Researcher: The target is a P-II family nitrogen regulator from Eubacteriales: MELSRIEIITNNSKIEALKNAMGKYGITGMTVSQVLGCGVQFGTQEYEVEQKKEPTLLPKDLVMLVLPTKDVPAFLKFVQEELYTGHIGDGKIFVSAVTNAIRVRTGEDGLDALCQN

The starting nanobody, numbered sequentially along its chain, is: QVQLQESGGGLVQAGGSLRLSCAASGRTSSIHAMGWFRQAPGKEREFVATILLNIDFTYYTDSVKGRFTISRDNAKNTVYLQMNSLKPDDTAVYYCAASTRKIPFISLERFYDYWGQGTQVTVSS

Modelled complex:
Amino acid sequence: MELSRIEIITNNSKIEALKNAMGKYGITGMTVSQVLGCGVQFGTQEYEVEQKKEPTLLPKDLVMLVLPTKDVPAFLKFVQEELYTGHIGDGKIFVSAVTNAIRVRTGEDGLDALCQN
Amino acid sequence: QVQLQESGGGLVQAGGSLRLSCAASGRTSSIHAMGWFRQAPGKEREFVATILLNIDFTYYTDSVKGRFTISRDNAKNTVYLQMNSLKPDDTAVYYCAASTRKIPFISLERFYDYWGQGTQVTVSS
């Protein structure tokens, strides 16, 4: 079964809401990392003020999980709805292929490595 | 201990409509998700649509988006699949499925614990 890795970059104000929503959805396997990131957000008012010439790194949370590729569209629909606050431009979701997952203790691989018993 | 009974299948012309019903009985208050899968002759059973009852989240496979609508009654005991603009390719046995546990991957049938016997939908050209 094909697997995909999902990486969600969001600000710290949304991480608890995201964790709660994922729990209601049924996802319990995720990893959260604290990272620094930069992005460009502009309004027209910023042309009247000297703009920063260097990227500014801000604290962000990176949420990572792996799921079956065929389930990715359902998960993305759910997450997009939960992250929407009128400021969607702040978050990003990356999807990448994963060739295998292995549970170290049991040697289970693929989907079985991702499931609770 | 959940039992599922489908109804509403039948023969219909292409472009027509059917509404499938799935009545749940038993320990229905513990149902987390209810959905529909279908199996055409000679094919594997495939995901059609599901609803997560605690949050009313719905999801559809691409081939039915815009044509099928999953819904539930107020008591959460019956789930419906309204099928519009039917095509011959929609011909299949339609199965209602339910889980009483949270399911991590809603499009995978292995995570649905309870199944109905199926109802035949035949779409003629």

Modeller: All structures and binding outcomes here are predictions from modelled complexes, not measurements.

Researcher: What does p.Leu108Tyr do to the interaction with the target?

Modeller: Nothing notable; predicted binding holds, so the starting design remains the reference. In the binder's CDR3, Leu108 packs against the target's Met1, Pro68 and Lys70. Tyrosine trades Pro68 for the target's Leu111, apparently an even exchange.

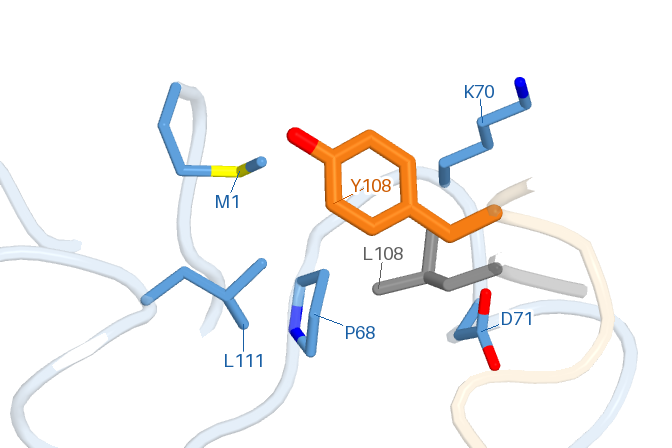
The p.Leu108Tyr edit near target Met1, Pro68, Lys70 and Leu111, with the old side chain gray, the new one orange and target residues blue. Only one of the repeated predictions is pictured each time, with dashes for its possible hydrogen bonds; some don't hold up in repeat predictions, and the text doesn't count them.

Researcher: Is the p.Phe57Pro + p.Ile103Val + p.Arg110Met version a better binder than the reference?

Modeller: No, it is predicted to be far poorer, with no reliable placement on the target. In the reference, CDR2's Phe57 rests against target Tyr25, Lys77 and Phe78, while in CDR3, Ile103 grazes Tyr25 and Arg110 forms a salt bridge with target Asp112. Removing the ring or the charge could each be costly.

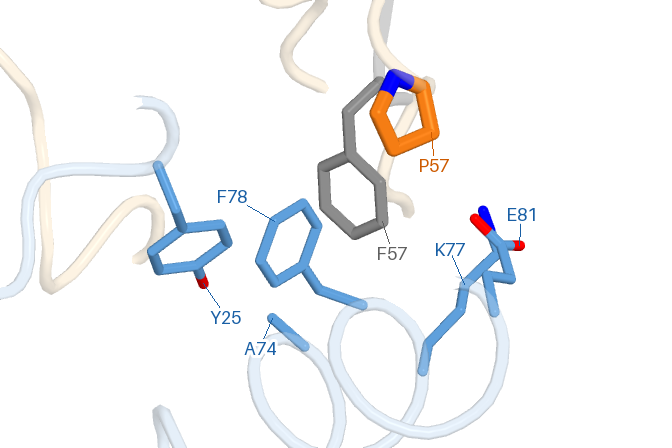
The p.Phe57Pro edit, overlaid on the reference pose, near target Tyr25, Lys77 and Phe78.

Researcher: Is this binder improved by p.Leu52Ile?

Modeller: It appears so in the prediction, and this becomes the reference. Both side chains at this CDR2 position pack against target Tyr25, but branching closer to the backbone may reseat the loops. The binder's His32 gains a hydrogen bond to the Tyr25 backbone, and Pro104 replaces Lys102 against target Gly26, although Asn54 loses its bond to the target's Lys24 backbone.

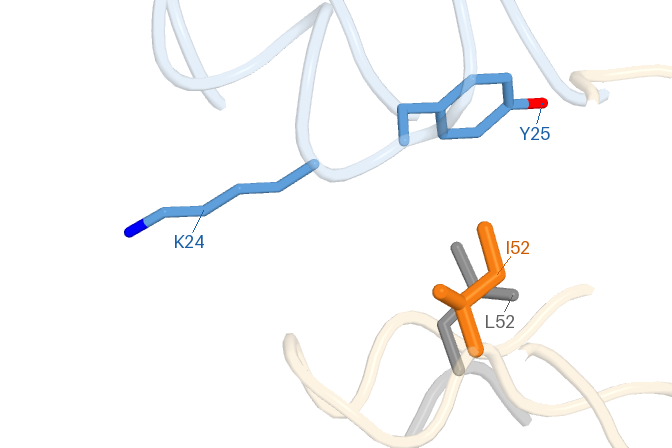
The p.Leu52Ile edit beside target Lys24 and Tyr25.

Researcher: What happens to binding with p.Ile103Thr + p.Ser107Thr + p.Leu108Trp?

Modeller: Predicted binding goes up, and all three edits carry forward. Trp108 keeps leucine's contacts, reaches target Leu111 and hydrogen-bonds to target Asp71. Thr107, however, loses serine's hydrogen bonds to target Lys70 and Asp71, and position 103 still only brushes the surface. No single edit can take the credit.

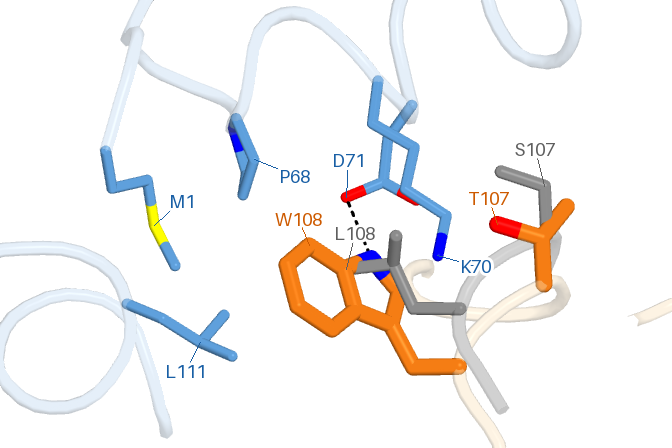
The p.Leu108Trp and p.Ser107Thr edits near target Met1, Pro68, Lys70, Asp71 and Leu111.

Researcher: How does p.Asn54Glu + p.Trp108Leu affect recognition of the target?

Modeller: Modelled recognition improves, making this the reference. In CDR2, Glu54 packs against target Lys24, which asparagine only skimmed; the opposite charges may help, though no salt bridge appears. The restored Leu108 gives up tryptophan's extra contacts, while Thr107 now hydrogen-bonds to target Asp71 through its backbone and side chain. Either edit could be responsible, but tryptophan is evidently dispensable.

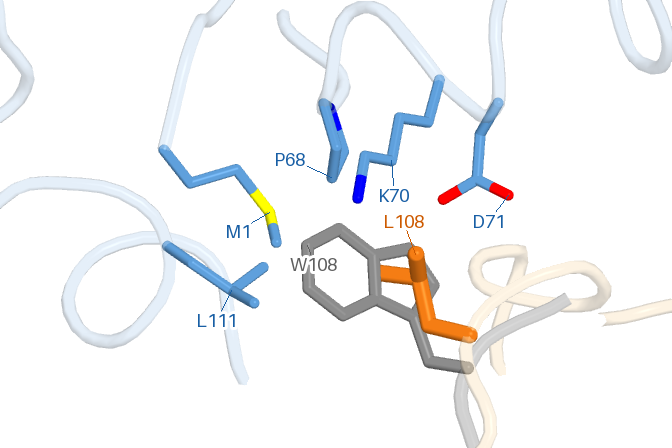
The p.Trp108Leu edit near target Met1, Pro68, Lys70, Asp71 and Leu111.

Researcher: Tell me what p.Ile55Ser + p.Arg110Tyr does to the interaction.

Modeller: It loosens the predicted interaction greatly. CDR2's Ile55 spans target Lys24, Tyr25 and Phe78, whereas small, polar serine reaches only Lys24. Tyr110 touches target Leu111 but cannot replace arginine's salt bridge to Asp112. Both losses plausibly matter.

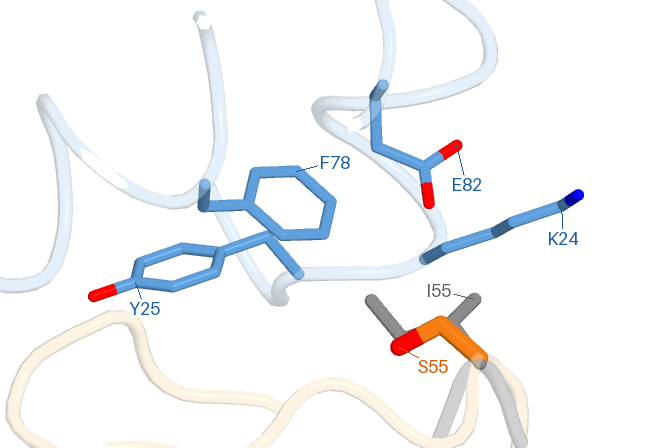
The p.Ile55Ser edit near target Lys24, Tyr25 and Phe78.

Researcher: Does p.Glu54Trp make a better binder than the reference?

Modeller: No, a poorer one in the model. Tryptophan loses glutamate's packing on target Lys24 and finds no lasting partner, and the binder's Ile55 slips off target Tyr25. A bulky, neutral ring seems ill-suited beside this lysine.

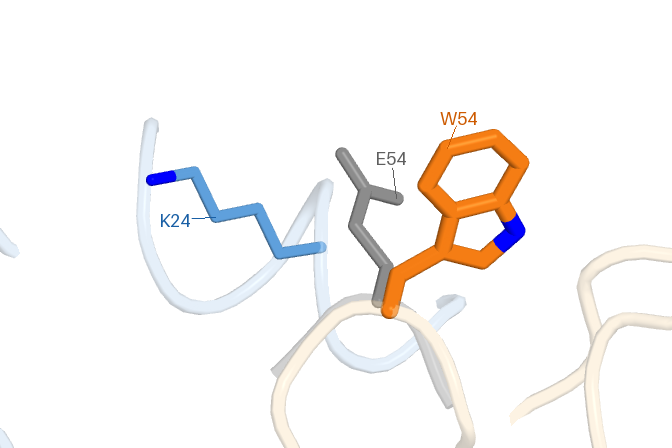
The p.Glu54Trp edit beside target Lys24.

Researcher: Is the binder improved by p.Tyr59Leu?

Modeller: It appears not; predicted binding worsens sharply. CDR2's Tyr59 covers Pro73 and Ala74 on a target helix, but leucine keeps only Ala74. The binder's Phe57 also loses contact with target Lys77, and Thr58 loses its backbone hydrogen bond to that residue. The ring probably helps hold this whole stretch against the helix.

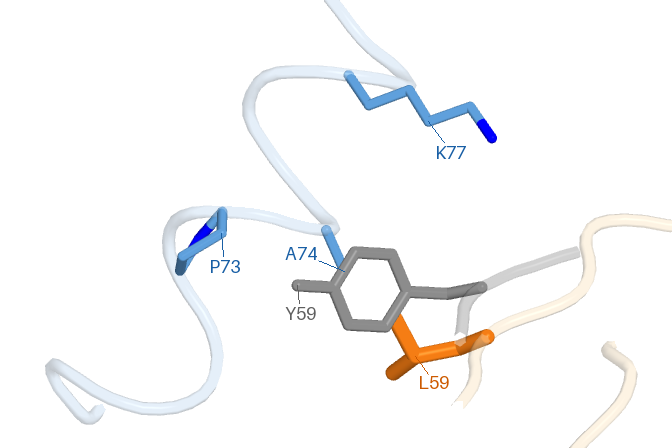
The p.Tyr59Leu edit near target Pro73, Ala74 and Lys77.

Researcher: What happens to binding in the p.Ile55Leu + p.Phe57Trp + p.Arg110Pro variant?

Modeller: It is expected to fall steeply. Leu55 keeps isoleucine's partners, and Trp57 even adds packing on target Ala74 and a hydrogen bond to target Glu81. Pro110, though, loses the Asp112 salt bridge and any stable hold on the target, and might distort CDR3. That makes it a suspect, without clearing the others.

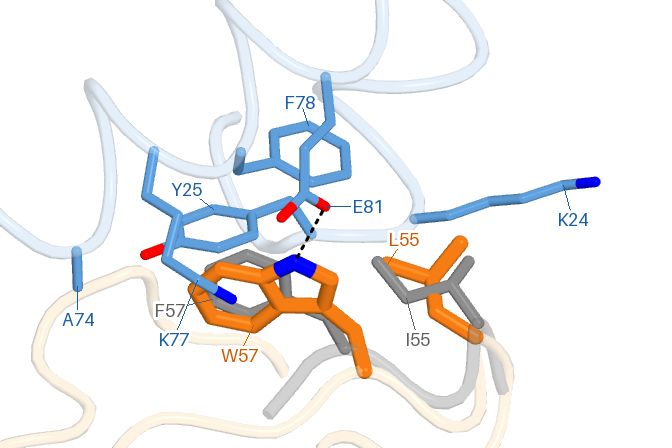
The p.Phe57Trp and p.Ile55Leu edits near target Lys24, Tyr25, Ala74, Lys77, Phe78 and Glu81.

Researcher: How well is the target recognised after p.Phe57Tyr + p.Thr107Tyr + p.Arg110Val?

Modeller: Predicted recognition suffers badly, and the model finds no convincing complex, so there are no new contacts to explain it. Tyr57 adds a hydroxyl to a largely hydrophobic site, Tyr107 puts a large ring where threonine bonds to target Asp71, and Val110 cannot pair with target Asp112.

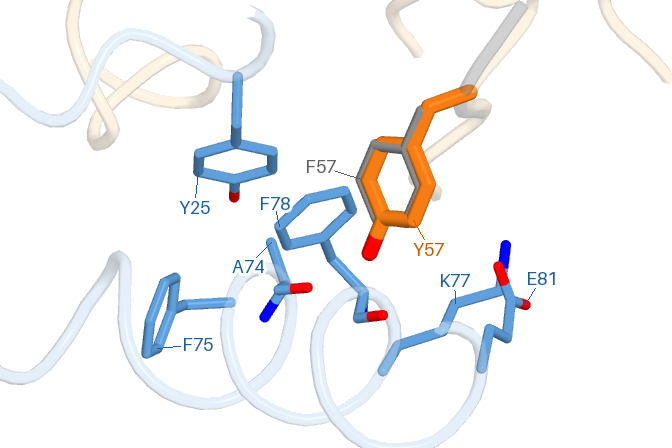
The p.Phe57Tyr edit, overlaid on the reference pose, near target Tyr25, Lys77 and Phe78.

Researcher: What does p.Ile55Val + p.Tyr59Gln + p.Ile106Met do to the interaction?

Modeller: It loosens it considerably in the prediction. The shorter Val55 misses target Tyr25. Gln59, like leucine before it, loses target Pro73, and the binder's Thr58 again loses its bond to Lys77. In CDR3, Ile106 sits against target Tyr25 and Ala74, whereas flexible methionine settles nowhere. Each edit thins the packing.

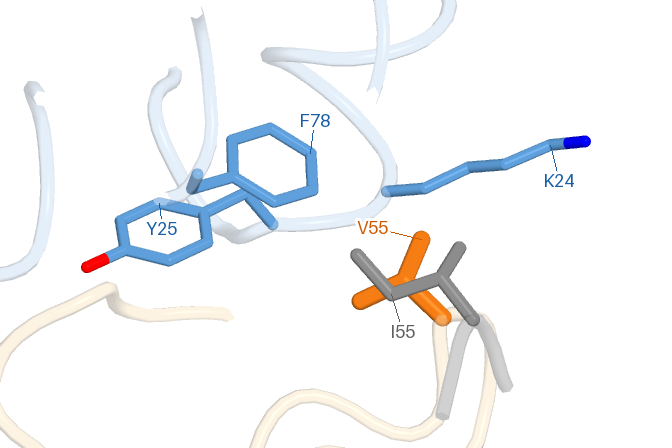
The p.Ile55Val edit near target Lys24, Tyr25 and Phe78.

Researcher: Would the p.Phe57Met + p.Thr107Lys version bind better than the reference?

Modeller: No, it is predicted to bind far worse, and its position on the target is uncertain. Met57 lacks the ring that meets target Tyr25 and Phe78. Lys107 might seem a match for target Asp71, but it is much longer than threonine and brings positive charge near target Lys70. Either edit could be the cause.

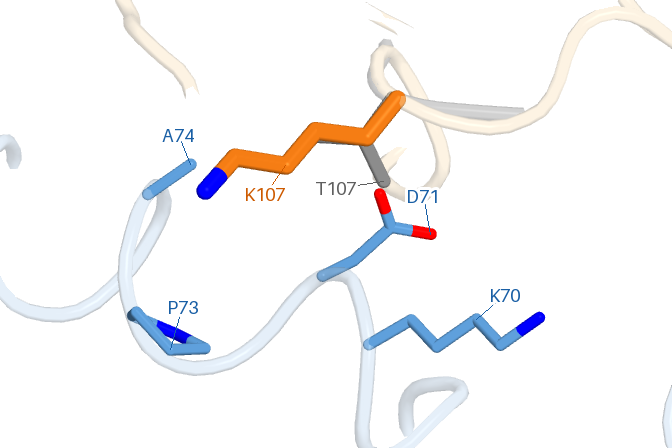
The p.Thr107Lys edit, overlaid on the reference pose, near target Lys70, Asp71, Pro73 and Ala74.

Researcher: Does p.Phe111Ile improve this binder?

Modeller: It appears not; modelled binding worsens. The binder's Phe111, in CDR3, lies against Leu111 and Cys115 near the target's C-terminus. Isoleucine holds neither steadily, so hydrophobicity without the ring's reach seems insufficient.

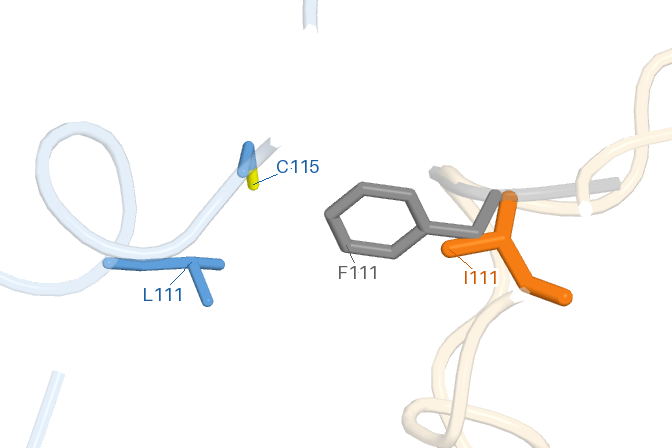
The p.Phe111Ile edit near target Leu111 and Cys115.

Researcher: What happens to binding with p.Glu54Arg + p.Phe57Leu + p.Thr103Leu?

Modeller: Predicted binding drops a long way. Arg54 still touches target Lys24, but now pairs like charges. Leu57 keeps target Tyr25 and Phe78 while losing Lys77, and position 103 remains marginal. The binder's Ile106 also leaves Tyr25. Repulsion and reduced packing may both contribute.

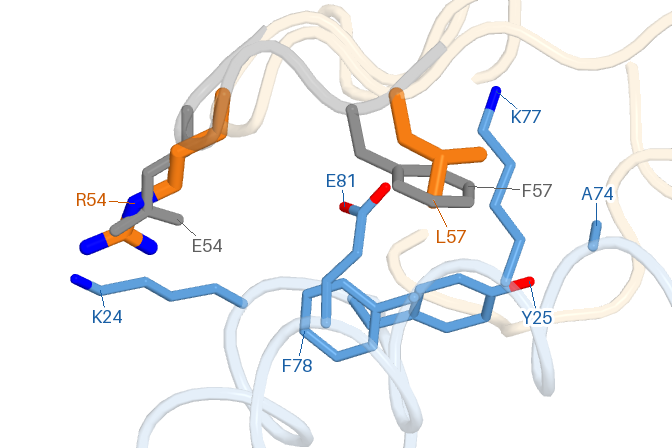
The p.Phe57Leu and p.Glu54Arg edits near target Lys24, Tyr25, Lys77 and Phe78.

Researcher: What effect does p.Thr103Asn + p.Pro104Tyr + p.Arg110Leu have on recognition?

Modeller: It suffers severely in the prediction, with no trustworthy binding arrangement. The binder's Thr103 has little contact to lose, but Pro104 nestles against target Tyr25, Gly26, Ile27 and Leu67. Tyrosine there may neither fit nor preserve the loop's shape, and Leu110 removes the charge facing target Asp112.

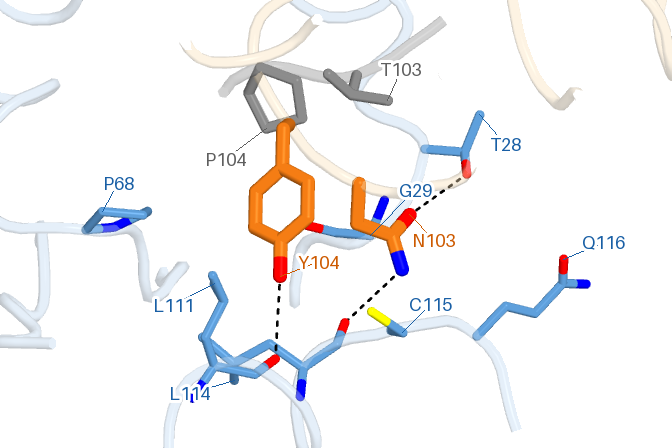
The p.Pro104Tyr and p.Thr103Asn edits near target Thr28, Pro68, Leu111 and Leu114.

Researcher: Which design is best overall?

Modeller: The one carrying p.Leu52Ile + p.Asn54Glu + p.Ile103Thr + p.Ser107Thr. It has a confidently modelled interface and is predicted to bind far better than the start: QVQLQESGGGLVQAGGSLRLSCAASGRTSSIHAMGWFRQAPGKEREFVATIILEIDFTYYTDSVKGRFTISRDNAKNTVYLQMNSLKPDDTAVYYCAASTRKTPFITLERFYDYWGQGTQVTVSS

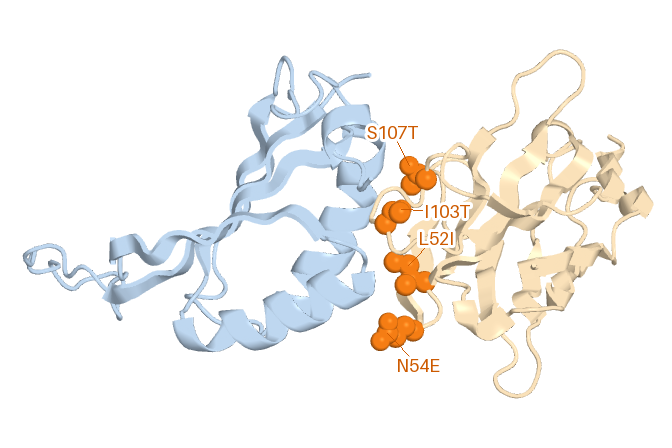
The final complex, with the target pale blue, the binder pale orange and side chains that differ from the start as orange spheres.

Researcher: What does this target want from a binder?

Modeller: The predictions favor close hydrophobic packing around the target's Tyr25 and its helix from Pro73 to Phe78, flanked by polar contacts. Single edits give the clearest guidance for the binder: isoleucine over leucine at 52, glutamate over tryptophan at 54, and aromatic rings at Tyr59 and Phe111. Position 108 tolerates leucine or a larger ring.

Combined edits suggest, less firmly, keeping Ile55, Phe57, Pro104 and Ile106 for packing, a small hydroxyl side chain at 107 for target Asp71, and Arg110 for target Asp112. Every design replacing Phe57 or Arg110 fares far worse in the predictions, though always alongside other edits. The models argue against shrinking the packing residues, putting bulk at 107, or placing positive charge beside the target's Lys24.